# Design review: a minibinder against Sphaerobacter HypA

The binder covered a patch of strands and adjoining loops on HypA, the hydrogenase maturation nickel metallochaperone from Sphaerobacter. The patch combined several valines and a methionine with charged arginines and glutamates. The 79-residue binder met it mainly through its first two helices.

Target sequence: MSAETLRLDGNAAAGLLEQVFAFDVTVARSTCAGCGQTSPLGTLLLYGGEMGAVLRCPSCESVQMRVVQVREGYVMEMQGVVHLEIPPTVG

Starting binder: SFEKFMDFVEEQLVFAIVVLKDDEDFLELLAFFDRIMKADSPEEIERIIKRELRKAENPYIKRMVRKLYKEFKEEFLNN

Computed backbone of the complex, before any changes:
Amino acid sequence: MSAETLRLDGNAAAGLLEQVFAFDVTVARSTCAGCGQTSPLGTLLLYGGEMGAVLRCPSCESVQMRVVQVREGYVMEMQGVVHLEIPPTVG
Amino acid sequence: SFEKFMDFVEEQLVFAIVVLKDDEDFLELLAFFDRIMKADSPEEIERIIKRELRKAENPYIKRMVRKLYKEFKEEFLNN
């Protein structure tokens, strides 16, 4: 009942995505397929729980990503993202 | 066993991310499984399953929950 009415804080999206992606998610950005806005990945709105989540655009709330956790990792669907901008790693 | 039940749950979640295109239906399924994992007893799990069978409108969700109930009976009722 309550999972969809309780949005996790903005740091929750960064926490999840750091486990999924090898790059530094705090400096990466996504461009929303629903509205065209580009936002830092850490600002995506996280809805869900331990078994999986939906990440929504902070501007228009369109779903950008779906993720489920499996025993050996994650499965992610990203139809709501036009582009990911991933800066080069700083050595 | 509980492990076999969870293996089945994982298979259904992976399949759902590919098949279930409606975001609201996908979120409903996530909330359903979250409630299952937080339940304190097999009796509560059974009630959650039965409630979802009654309310689900998406045919894929209905079929998946029926399969889950069959697996639940085999793993928890031992009869």

All structures and binding outcomes here were computed predictions, and none was measured experimentally. Each variant was made from the parent sequence, the best design up to that point. Substitutions always refer to the binder.

## 1. M37->V

With M37->V in helix 2, predicted affinity rose. Both side chains lay against target M51, so the contacts did not explain the gain, although the shorter, less flexible valine may have been easier to hold in place. The substitution was carried forward.

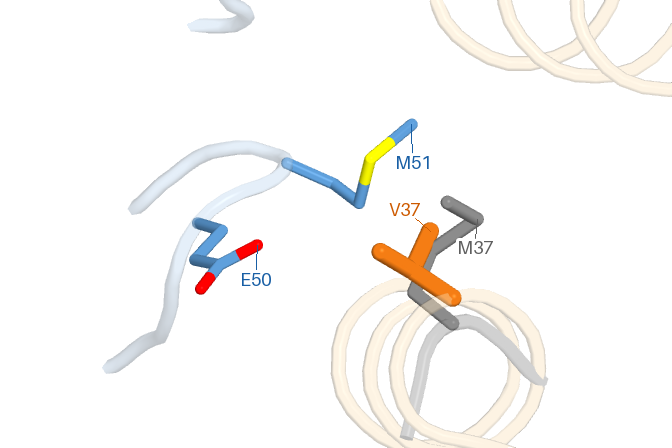
M37->V beside target E50 and M51, with the old side chain gray, the new one orange and target residues blue. Only one of the repeated predictions is pictured each time, with dashes for its possible hydrogen bonds; the text goes by what most predictions agree on, which may be fewer bonds.

## 2. D7->R, D23->Q, L27->R, L30->F

Combining D7->R in helix 1 with D23->Q, L27->R and L30->F in helix 2 ranked far worse, and the binder could not be placed reliably. In the parent sequence, D7 and D23 formed salt bridges with target R71 and R66, L27 covered target Y47 and V54, and L30 sat over target G52 and A53. Charge repulsion or crowding could have been responsible, but no substitution was isolated.

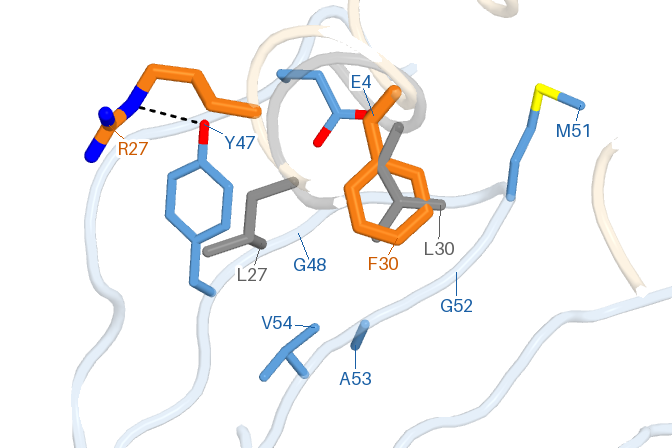
L30->F and L27->R near target Y47, G52, A53 and V54.

## 3. L13->F, A16->I, I17->V

Predicted affinity fell sharply with L13->F, A16->I and I17->V in helix 1. L13 had rested on target M51 and V68, A16 had grazed target R66, and I17 had spanned the strands carrying target V68 and V75. No dependable binding geometry emerged. All the replacements were hydrophobic, which suggested that shape mattered on this face.

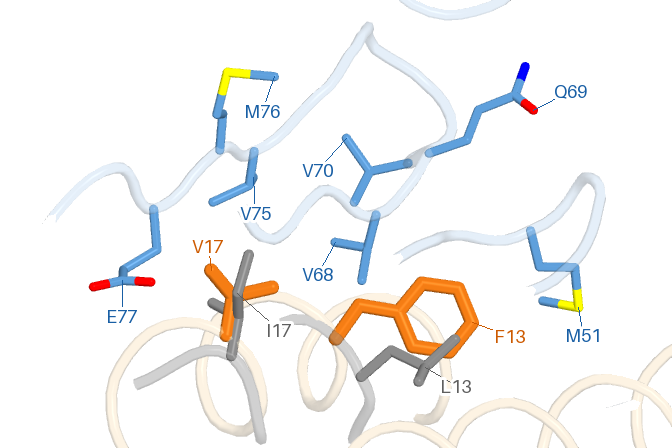
I17->V and L13->F near target M51, V68 and V75.

## 4. E10->D, I17->L, D22->N, D23->Q

The variant carrying E10->D, I17->L, D22->N and D23->Q was predicted to bind more tightly and became the parent sequence. In helix 1, D10 kept the salt bridge to target R71 but lost the hydrogen bond to its backbone, while L17 settled on a narrower patch of target R66, V68 and V75. Loop residue N22 made no lasting contact.

In helix 2, Q23 gave up target V63 and the salt bridge to target R66. It instead lay against target Y47 and V54 and hydrogen-bonded to target R56. A longer, neutral side chain plausibly suited that partly nonpolar site, though the gain belonged to the whole set.

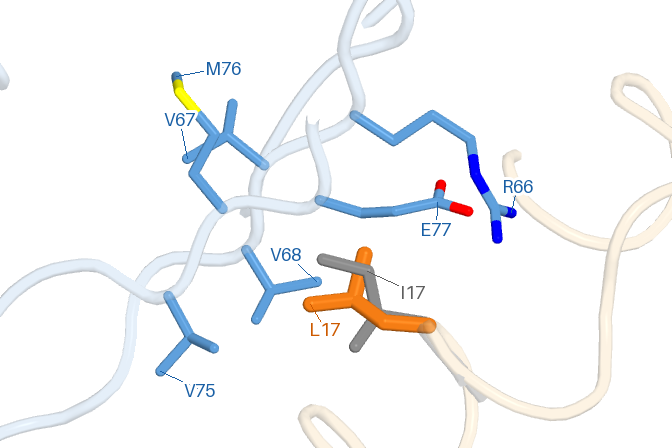
I17->L among target R66, V68, V75 and E77.

## 5. L20->I

L20->I, in the loop between the first two helices, was predicted to be harmless but offered no clear gain, and the parent sequence stayed. Either residue hydrogen-bonded to target R66 through its own backbone, which probably made the side chain less important.

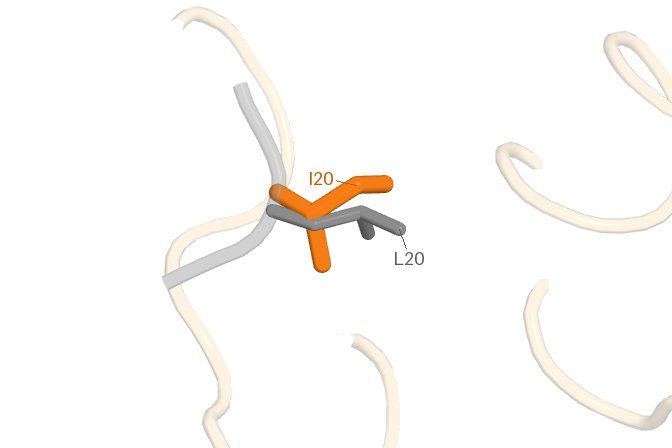
L20->I, with no target residue near enough to be drawn.

## 6. E3->N, Q23->D, L27->F, A31->E

Predicted affinity was lower with E3->N in helix 1 and Q23->D, L27->F and A31->E in helix 2. N3 replaced a salt bridge to target R71 with hydrogen bonds. D23 paired with target R56 but left target Y47 and V54, and binder K38 lost its salt bridge to target E50. New contacts from F27 to target G48 and V54, and from E31 to target S2, apparently did not compensate.

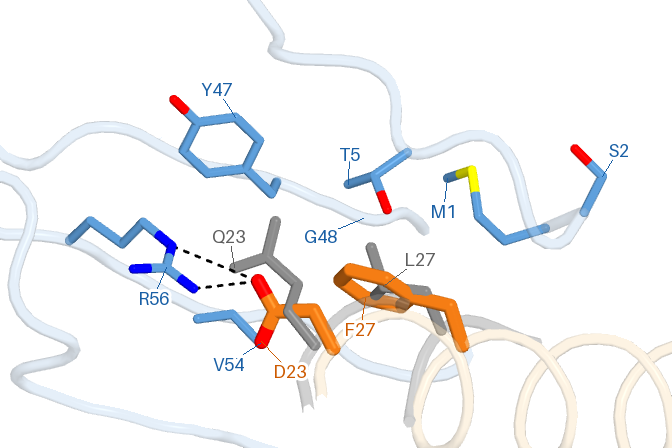
L27->F and Q23->D near target Y47, G48, V54 and R56.

## 7. L13->K, V14->T, Q23->D, E24->D

Together, L13->K, V14->T, Q23->D and E24->D were predicted to be very harmful. K13 hydrogen-bonded to the backbone of target Q69 but lost target M51 and V70, and T14 only brushed target V75, which valine had covered. D23 formed salt bridges with target R56 and R66, while D24 had no stable partner. Those bridges probably could not repay the loss of nonpolar packing along helix 1.

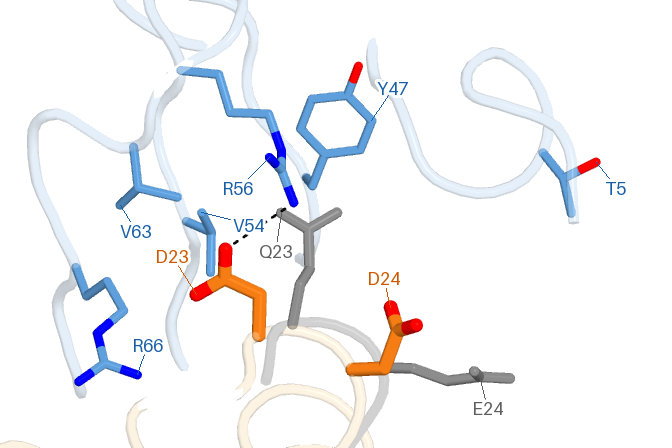
Q23->D and E24->D near target Y47, V54, R56 and R66.

## 8. F8->A, L20->I, D34->S, F76->L

F8->A, L20->I, D34->S and F76->L raised predicted affinity and were all kept. Binder positions 8 and 76 had no persistent target contact, and L20->I alone had been neutral. In helix 2, D34 had lain against target M51 with its charge close to target E50, whereas serine only skimmed both. Relief of that repulsion was a likely explanation, though it was not tested separately.

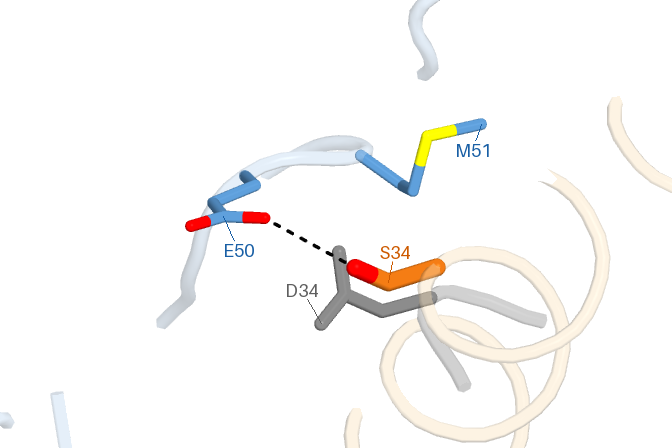
D34->S beside target E50 and M51.

## 9. M6->L, D10->M, L13->Y, L17->Q

With M6->L, D10->M, L13->Y and L17->Q in helix 1, the binder was predicted to bind much more weakly, and its placement became uncertain. M6 and D10 had engaged target R71, while L13 and L17 had covered the patch around target V68. Removing a salt bridge and bringing polar groups onto valines could both have contributed.

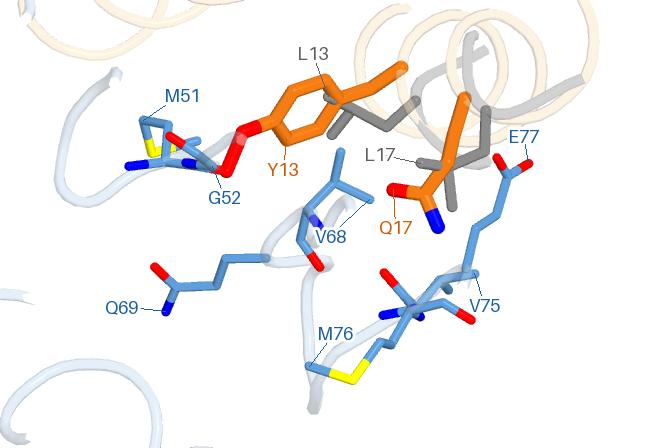
L17->Q and L13->Y near target M51, V68 and V75.

## 10. F26->Y

F26->Y in helix 2 lowered predicted affinity. The ring still met target V54, R66 and V68, and its new hydroxyl hydrogen-bonded to the backbone of target V67. That bond may not have repaid the cost of stripping water from the hydroxyl.

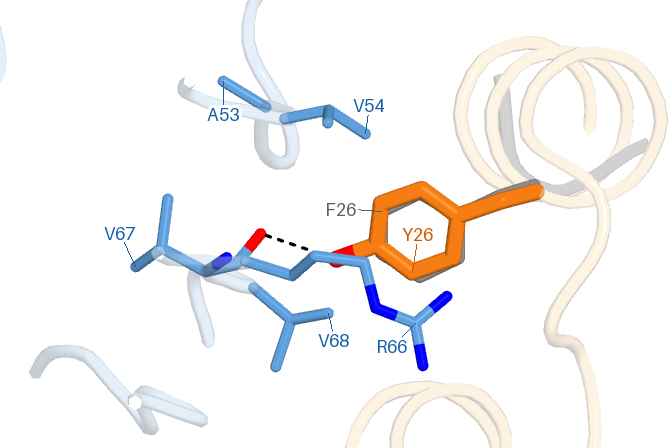
F26->Y among target V54, R66, V67 and V68.

## 11. M6->L, V14->F, A16->V, K38->M

The set M6->L, V14->F, A16->V and K38->M ranked far worse. L6 made only slight contact with target R71, and M38 in helix 2 lost lysine's salt bridge to target E50. F14 still met target V75, and V16 still grazed target R66. The unchanged Q23 left target Y47, V54 and R56 for V63, suggesting that added bulk on helix 1 may have shifted the binder.

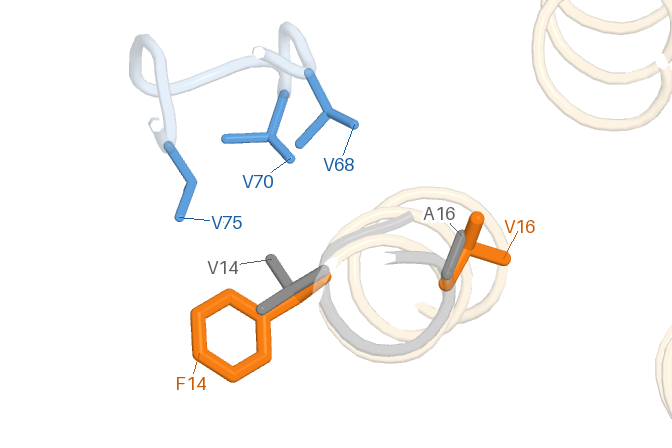
V14->F and A16->V near target V68, V70 and V75.

## 12. L13->K, I20->L, Q23->D, R35->Q

Predicted affinity fell steeply with L13->K, I20->L, Q23->D and R35->Q. K13 again reached the backbone of target Q69, but both it and binder L30 lost target M51. D23 paired with target R56 and lost target Y47. L20 kept its backbone bond, and position 35 stayed off the interface. The substitutions shared with variant 7, L13->K and Q23->D, were the likeliest causes.

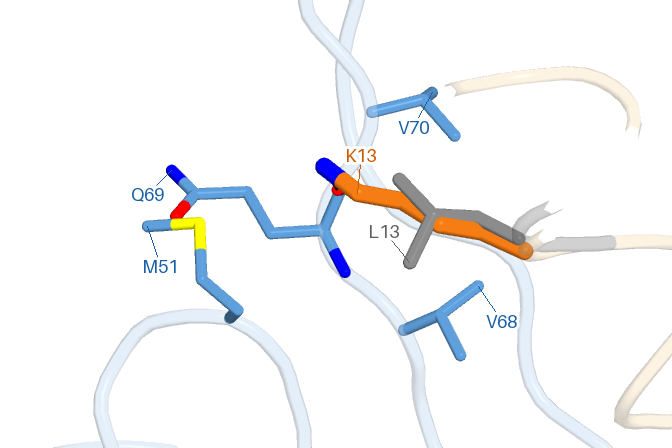
L13->K near target M51, V68, Q69 and V70.

## 13. M64->I

M64->I in helix 4 left predicted affinity about the same and was not kept. Neither residue held a target contact. Elsewhere, binder K21 gained a salt bridge to target E77 and binder F33 met target M51, without evident benefit.

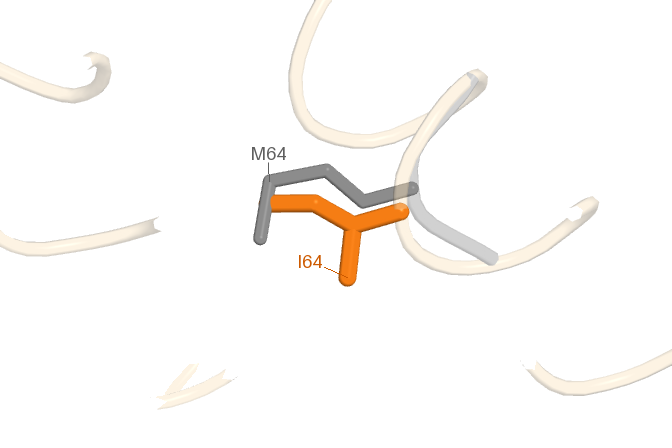
M64->I, with no target residue within drawing range.

## 14. F2->W, F33->M, E57->K

F2->W, F33->M and E57->K ranked better and entered the parent sequence. Loop positions 2 and 57 had no lasting target contact, and position 33 in helix 2 only brushed target M51 before and after. Binder L13 lost its contact with that methionine. The contacts did not explain the improvement.

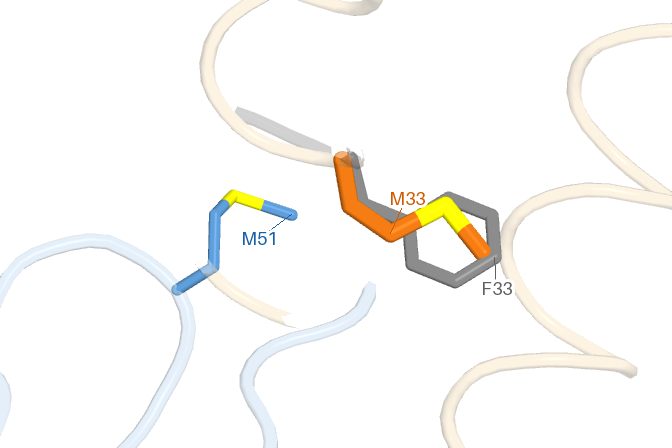
F33->M beside target M51.

## 15. V14->F, L30->S, A31->T

Predicted affinity was much lower with V14->F, L30->S and A31->T. F14 stayed on target V75, and T31 found no stable partner. S30 hydrogen-bonded to the backbone of target G52 but lost leucine's contact with target M51. As in variant 11, which shared V14->F, binder Q23 left target Y47 and R56. Bulk at position 14, lost packing at position 30, or both could have been responsible.

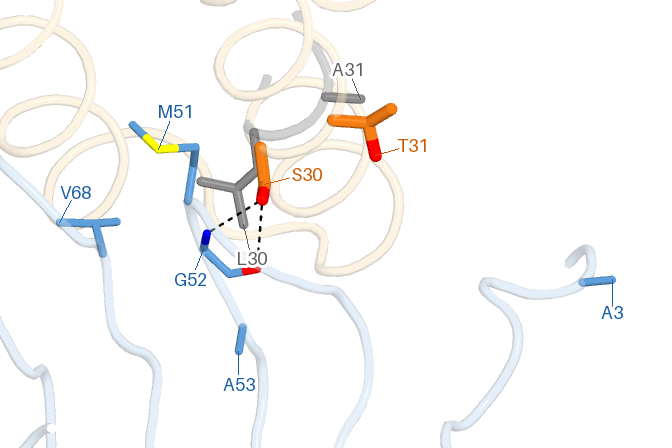
L30->S and A31->T near target M51, G52 and A53.

## 16. A31->G

A31->G in helix 2 ranked about level with the parent sequence, which was retained. Neither residue engaged the target consistently, which probably explained the tolerance.

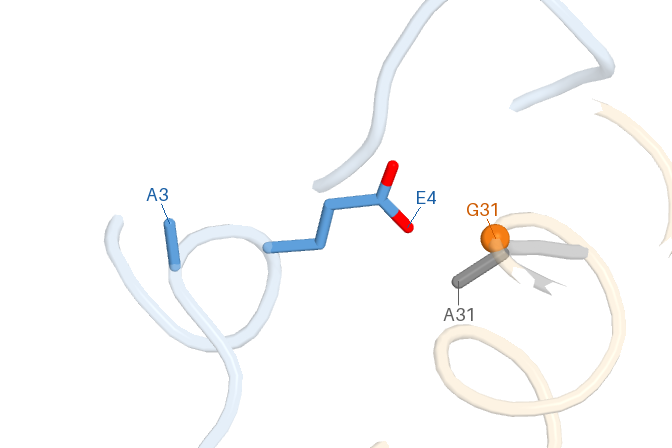
A31->G near target A3 and E4.

## The final design and what the target favored

The best design was variant 14, which also carried the substitutions from variants 1, 4 and 8. It ranked far better than the start, and its interface was predicted with confidence.

Final binder: SWEKFMDAVDEQLVFALVVIKNQEDFLELLAFMSRIVKADSPEEIERIIKRELRKAKNPYIKRMVRKLYKEFKEELLNN

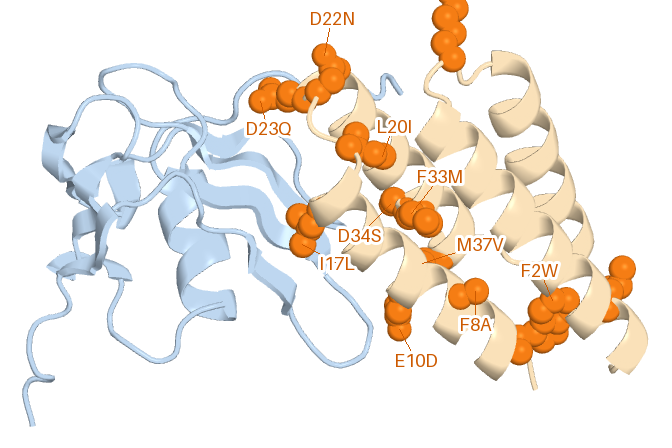
The final complex, with the target pale blue, the binder pale orange and side chains that differ from the start as orange spheres.

The predictions favored a nonpolar center. Aliphatic binder residues L13, V14 and L17 covered target V68, V70 and V75, and binder F26 lay over target V54 and V68. Binder L27 met target Y47, while binder L30 and V37 met target M51. Single substitutions supported phenylalanine over tyrosine at 26 and valine over methionine at 37; the other preferences were inferred from grouped changes.

Around that center, the predictions favored acidic residues at binder positions 3, 7 and 10 facing target R71, and glutamine at 23 reaching target Y47, V54 and R56. Near target E50, they favored lysine at 38 and neutral serine at 34, which hydrogen-bonded to it in the final complex.

The predictions argued against polar or aromatic replacements at binder positions 13, 14 and 30, and against returning to aspartate at 23. New hydrogen bonds and salt bridges repeatedly accompanied lower predicted affinity when they came at the expense of nonpolar packing.